Reading substitutions in a minibinder against a Bacteroidales hydrolase

An arginine on one helix of the target, an SGNH/GDSL hydrolase family protein from Bacteroidales, hydrogen-bonds to the backbone of a loop in a 75-residue minibinder. Every structure and binding outcome described here comes from computation rather than experiment.

Target sequence: MYSYSGSTICNTGYRDEDYSDRSFINRTTLLGNPDIILICGGTNDRWANAPIGNYQYSNWKRADLYCFRPALAKLLSDLRQRHPNVDIYFILNSELKDEINESVRKICKTYQVPVIALHNIDKKNGHPTIKGMRSLADQVLKVIKK

Starting binder sequence: MTINVEILLPDSDGLAEAIFRLNDDGTFDIESDDDDLSDLESIQLFEDEDGNPFVAPSFDDAFILVIKFDDDDDD

The predicted pose of the binder on its target:
Amino acid sequence: MYSYSGSTICNTGYRDEDYSDRSFINRTTLLGNPDIILICGGTNDRWANAPIGNYQYSNWKRADLYCFRPALAKLLSDLRQRHPNVDIYFILNSELKDEINESVRKICKTYQVPVIALHNIDKKNGHPTIKGMRSLADQVLKVIKK
Amino acid sequence: MTINVEILLPDSDGLAEAIFRLNDDGTFDIESDDDDLSDLESIQLFEDEDGNPFVAPSFDDAFILVIKFDDDDDD
Repeated sequence: MYSYSGSTICNTGYRDEDYSDRSFINRTTLLGNPDIILICGGTNDRWANAPIGNYQYSNWKRADLYCFRPALAKLLSDLRQRHPNVDIYFILNSELKDEINESVRKICKTYQVPVIALHNIDKKNGHPTIKGMRSLADQVLKVIKK
Repeated sequence: MTINVEILLPDSDGLAEAIFRLNDDGTFDIESDDDDLSDLESIQLFEDEDGNPFVAPSFDDAFILVIKFDDDDDD
């Protein structure tokens, strides 16, 4: 048995499994009444080879939500609608130039969600070490700090 | 001072809650009923040089972190 340490934004998971019971887009109602929302995602979508899809900002059909671009747009749209006065930030856990990262930047710009592109995060067994957690905090605080 | 942090864990149906209590010496006590959040290796509170706090988890990068600041001390 292999396991996943995280969920996907879209409904496509590892081995083309249907992640609609655990994907970010289907869990947006669980966030209560926050002051700040910080989203860290997209890595599992990339490693699961989820279809990228087309840029789509409205009228999502069920099948669209199995593609990364439409699903991320729906996620941000739902969060903006449900939490209109809450600061939302997207923590991008990769500096690699690839299609997922380009899609995150473009879609987040459309919904006025700042992207925090993490780099130099010390990790052990796929998880940030305490040193990595400090670096993550420093990078995030530099952006959300006033 | 307390900082209430809620995180949507990858495998969870709801938010896991942790409460950080700031001590007078600048250290934090953590309270949580969630085993994934009950110690400092799983989740840590950090401050910048101006004293602004941030909670960083040690989980993979597939989570939604929700922060709610307690403003009862009128700051």

That arginine is Arg27, and beside it the target's Leu30 and Leu31 offer a hydrophobic patch. The binder's sixth strand pairs with the target strand running from Asp35 to Cys40, while its fourth and fifth strands cover the target helix around Met133 and Ala137. The starting design is the current lead until a variant improves on it.

Following E49A, predicted binding to the target is greatly reduced. The binder's Glu49 sits in a loop without a lasting target contact, yet the alanine variant cannot be placed reliably on the target. The contacts do not explain the loss.

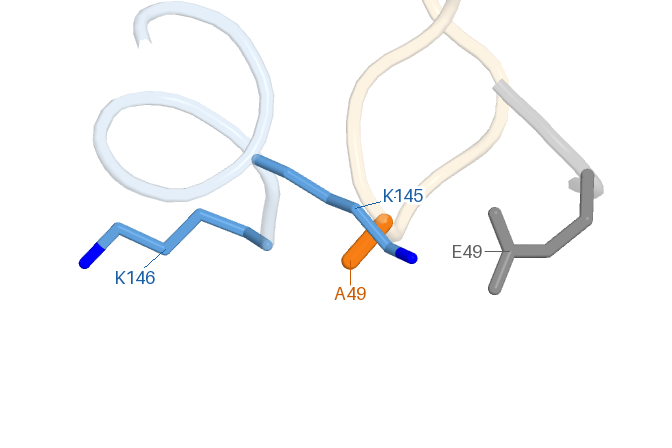
E49A overlaid on the earlier pose, with the old side chain in gray, the new one in orange and target residues Lys145 and Lys146 in blue. These views use one predicted model apiece and draw its polar contacts as dashes; the discussion ignores those that don't recur across predictions.

Compared with the current lead, E41S is computed to be unfavorable for binding. The binder's loop residue Glu41 only grazes the target's Met133, and with serine the binding arrangement becomes uncertain. So faint a contact offers little explanation.

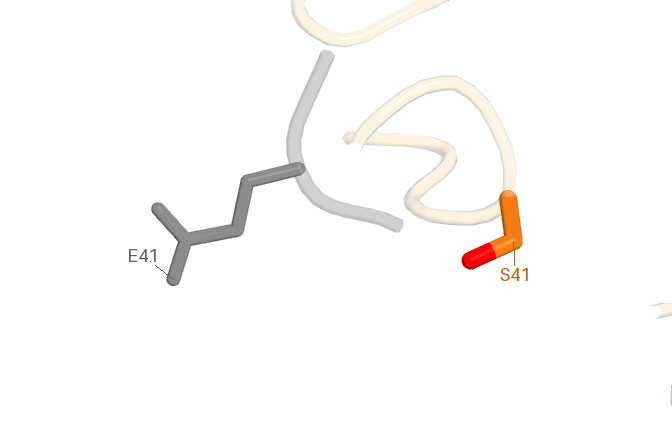
E41S overlaid on the earlier pose, with no target residue near enough to draw.

Following E47R, the modelled complex is far less stable. Glu47, on the binder's fourth strand, brushes the target's Arg134. Reversing its charge may create repulsion there, although the variant yields no dependable structure in which to check this.

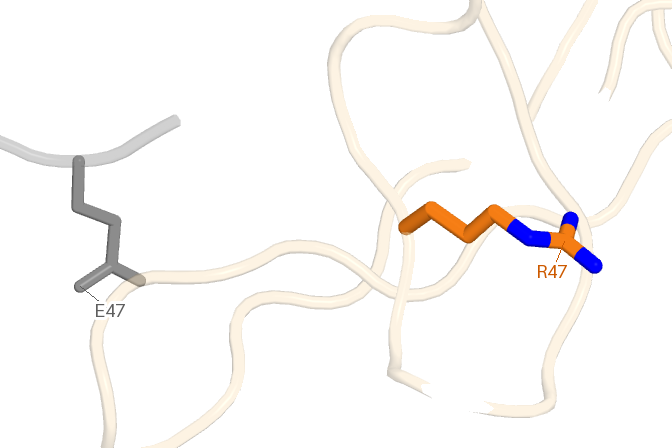
E47R overlaid on the earlier pose, with no target residue in drawing range.

For the S58L variant, predicted binding is weaker than that of the current lead. The binder's Ser58 rests against the target's Met133, whereas the leucine variant has no clear placement. A bulky side chain may be hard to accommodate in this loop.

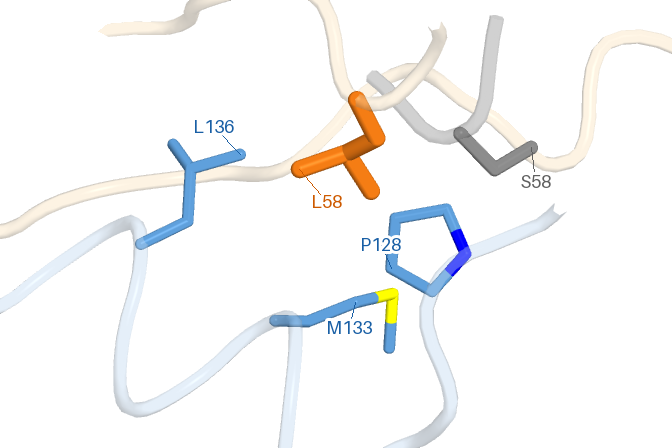
S58L with target residues Pro128, Met133 and Leu136.

Carrying F54V, the binder is predicted to bind far worse than the current lead. Phe54, on its fifth strand, lies among the target's Leu38, Leu136, Ala137, Val140 and Leu141. Valine is also hydrophobic but probably too short to cover this surface, and the variant finds no convincing fit.

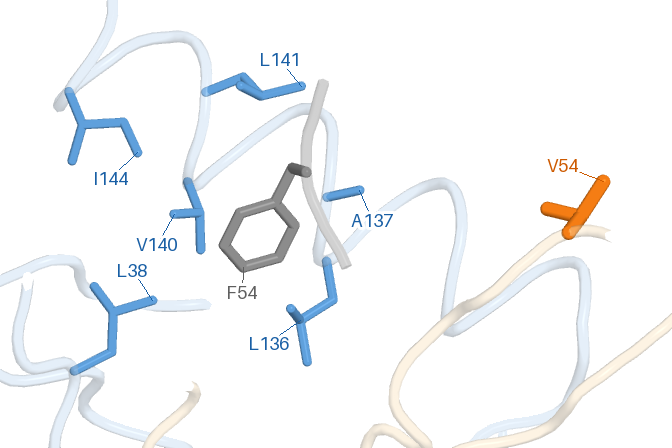
F54V overlaid on the earlier pose, with target residues including Leu38, Ala137 and Leu141.

For the D60E variant, the computed strength of binding shrinks. The binder's loop residue Asp60 skims the target's Gly126 and His127, while the longer glutamate lies against the target's Asn93 and hydrogen-bonds to it. These contacts leave the decline unexplained, a reminder that a new hydrogen bond need not improve a design.

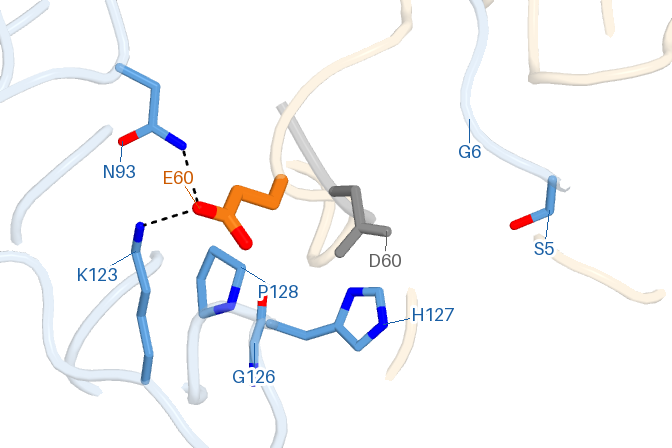
D60E with target residues including Asn93, Lys123, Gly126 and His127.

Following L65V, predicted binding is sharply reduced. Leu65, on the binder's sixth strand, meets the target's Leu38 through both backbone hydrogen bonding and packing. Valine generally suits strands, but its shorter, branched side chain may support this pairing poorly, and the variant's position on the target is unresolved.

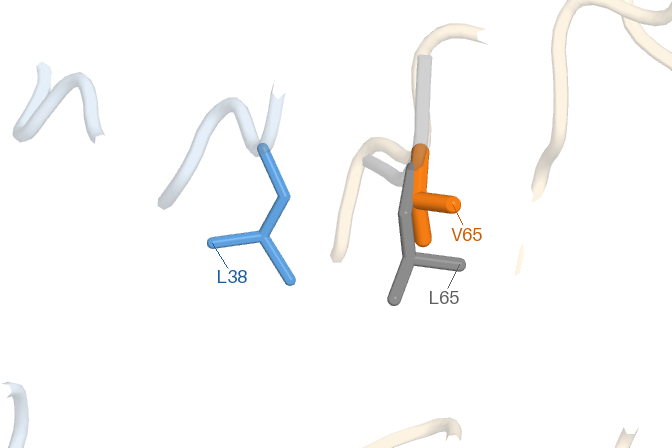
L65V with target residue Leu38.

Against the current lead, L15I is computed to be favorable for binding, and it is carried forward. Either side chain in this binder loop touches the target's Leu30 and Leu31. Elsewhere, the binder's Glu6 gains a hydrogen bond to the backbone of target Gly32, and its Pro10 forms backbone hydrogen bonds with target Ser7, while its Phe54 and Ala56 lose some packing. Isoleucine's different branching may seat the region better.

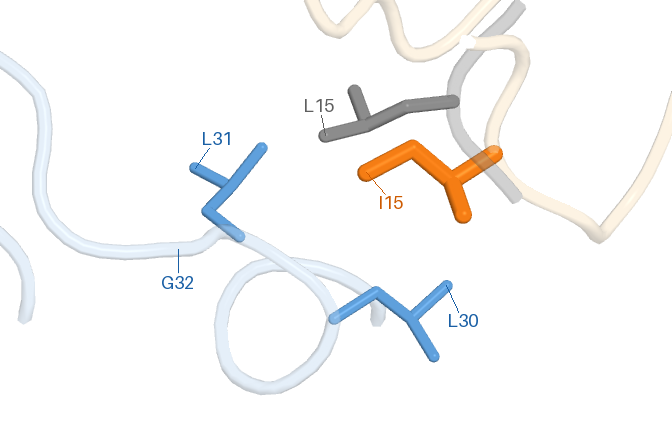
L15I with target residues Leu30, Leu31 and Gly32.

Following A56V, the modelled complex is about equally stable, so the substitution is not kept. Alanine and valine on the binder's fifth strand both contact the target's Ala137. There appears to be room for the extra bulk but no reward for it.

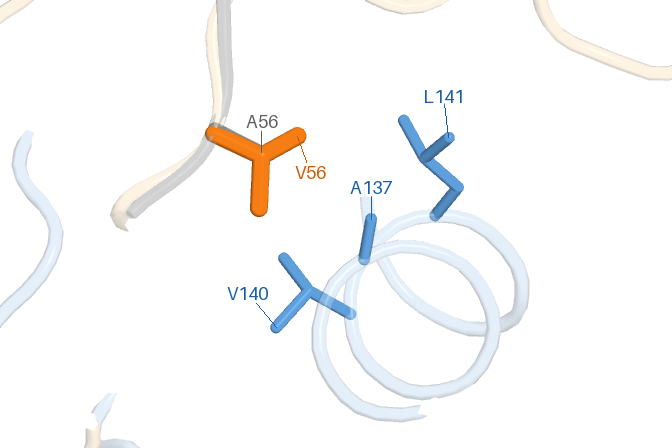
A56V with target residues Ala137, Val140 and Leu141.

With F54V and F63I together, predicted binding is weaker than that of the current lead. The binder's Phe54 now touches the target's Ile36, Leu141, Ile144 and Lys146, whereas valine reaches Ala137 and Leu141. On the binder's sixth strand, Phe63 nestles against the target's Leu38, Cys40 and Ile91 and pairs with the Cys40 backbone; isoleucine trades all this for target Phe24. Losing the rings plausibly thins the hydrophobic packing, but the substitutions' shares cannot be separated.

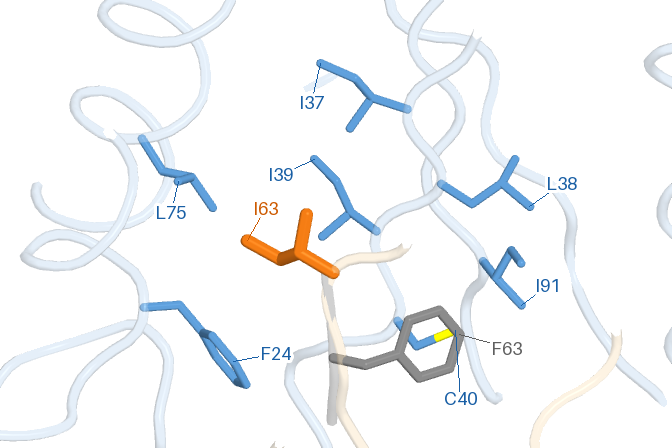
F63I with target residues including Phe24, Leu38, Cys40 and Ile91.

Carrying E6D and P10T, the binder is expected to bind far worse than the current lead. Its first-strand Glu6 hydrogen-bonds to the backbone of target Gly32, and its loop residue Pro10 touches target Gly6 and bonds to Ser7. The variant has no reliable placement. Aspartate may fall short of its partner, or threonine may loosen a loop that proline stiffens.

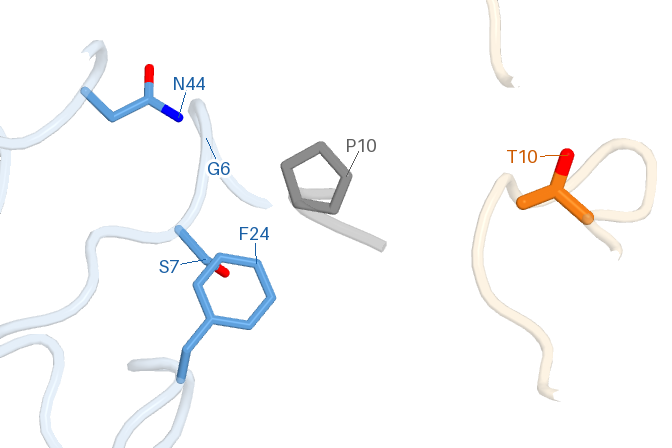
P10T overlaid on the earlier pose, with target residues Gly6, Ser7, Phe24 and Asn44.

For the F69Y variant, the predicted strength of binding grows, and the substitution joins L15I in the current lead. This sixth-strand residue keeps its packing and backbone hydrogen bond with the target's Asp35 but leaves Lys146. The binder's Phe54 regains target Leu38 and Val140, and its Ala56 regains Met133, while its Pro57 and Phe63 lose contacts. The added hydroxyl has no evident bonding partner on the target, so the benefit may be indirect.

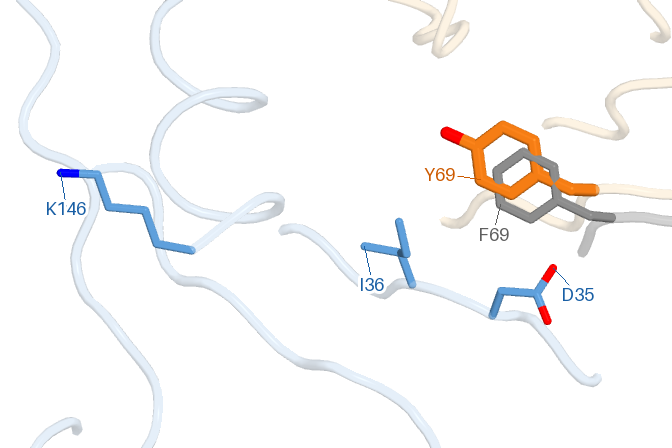
F69Y with target residues Asp35, Ile36 and Lys146.

Following L8Y and D61E, computed binding is greatly reduced. Leu8, on the binder's first strand, fits among the target's Phe24, Arg27, Leu30 and Leu31, and its loop residue Asp61 hydrogen-bonds to target Thr43. Tyrosine may crowd the first site, or glutamate may overreach the second. With no trustworthy arrangement for the variant, both remain guesses.

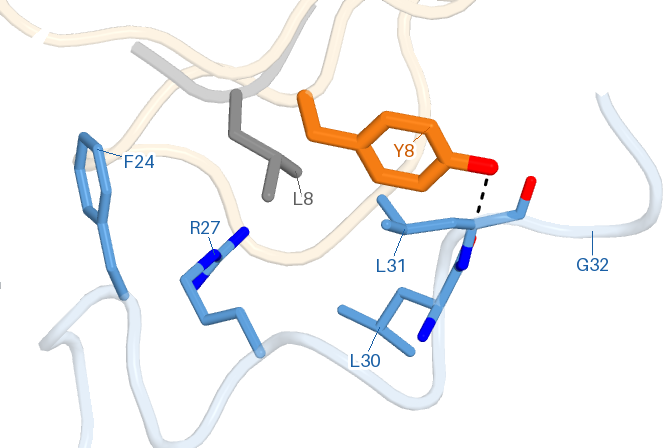
L8Y with target residues including Phe24, Arg27, Leu30 and Leu31.

Relative to the current lead, F59Y is computed to favor binding and is retained. The binder's loop residue Phe59 makes only glancing contact with the target's His127, Pro128 and Leu136, whereas tyrosine settles against Pro128. Aromatic rings often stack well on proline, which may help here. The binder's Gln44 also gains a hydrogen bond to the backbone of target Met133, and its Phe63 picks up Leu38 and Ile91, although its Phe46, Glu47 and Phe54 give up contacts.

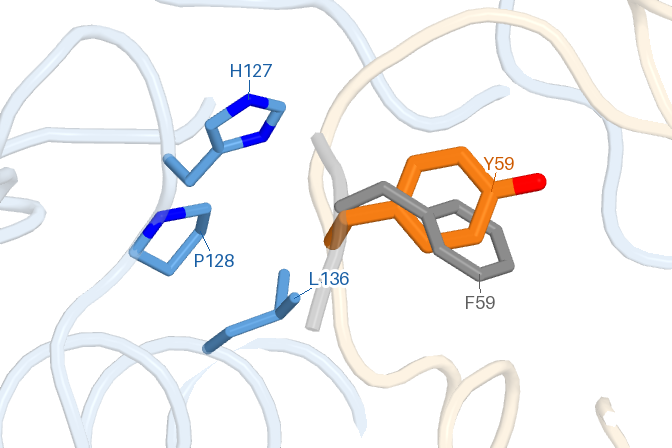
F59Y with target residues His127, Pro128 and Leu136.

Following E41N and V66A, the modelled complex is more stable, and both enter the current lead. Binder loop position 41 has no persistent target contact before or after. On the sixth strand, Val66 touches the target's Leu31, Pro34 and Ile37, while alanine keeps only Pro34; the binder's Ser58 also returns to target Met133. The smaller side chain may ease the strand's fit, but neither substitution is tested alone.

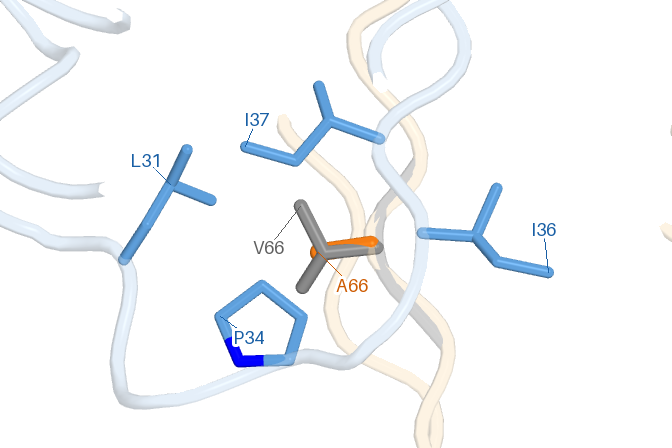
V66A with target residues Leu31, Pro34, Ile36 and Ile37.

For the V55N variant, predicted binding is far weaker than that of the current lead. The binder's Val55 makes no sustained target contact, yet asparagine leaves the complex poorly defined. Contacts do not account for this, though a polar residue less suited to strands might disturb the binder's own fifth strand.

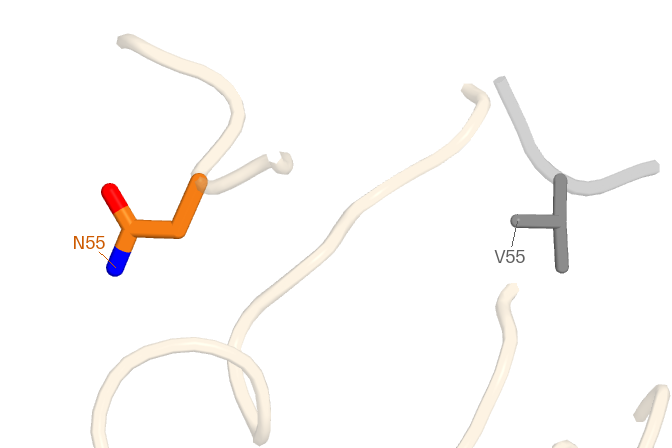
V55N overlaid on the earlier pose, with no target residue close enough to show.

The best design carries L15I, E41N, F59Y, V66A and F69Y. Its interface is modelled with confidence, and it is predicted to bind far better than the starting design.

Final binder sequence: MTINVEILLPDSDGIAEAIFRLNDDGTFDIESDDDDLSDLNSIQLFEDEDGNPFVAPSYDDAFILAIKYDDDDDD

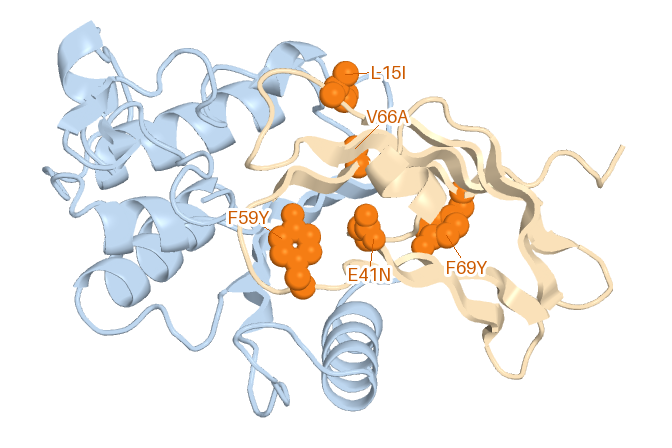
The final complex, with the target in pale blue, the binder in pale orange and the side chains that differ from the start as orange spheres.

The predictions favor a binder whose sixth strand pairs with the target's backbone through Phe63, Leu65 and Ile67, with large hydrophobic side chains at binder positions 54, 63 and 65. Near the target's Arg27, Leu30 and Leu31, they favor the binder's aliphatic Leu8 and Ile15, alongside a loop whose backbone bonds to target Arg27 and Ser7. Tyrosine is preferred to phenylalanine at binder positions 59 and 69, and Ala66 is favored in combination with Asn41. In the final model, the binder's Asp60 and Lys68 add salt bridges to the target's Lys123 and Asp35, respectively.

The predictions argue against shrinking the binder's Phe54 or Leu65 to valine, enlarging Ser58 to leucine, lengthening Asp60 or reversing the charge of Glu47. They also disfavor the pairs E6D with P10T and L8Y with D61E. Binder positions with little or no target contact deserve care too, since E41S, E49A and V55N all lower predicted binding.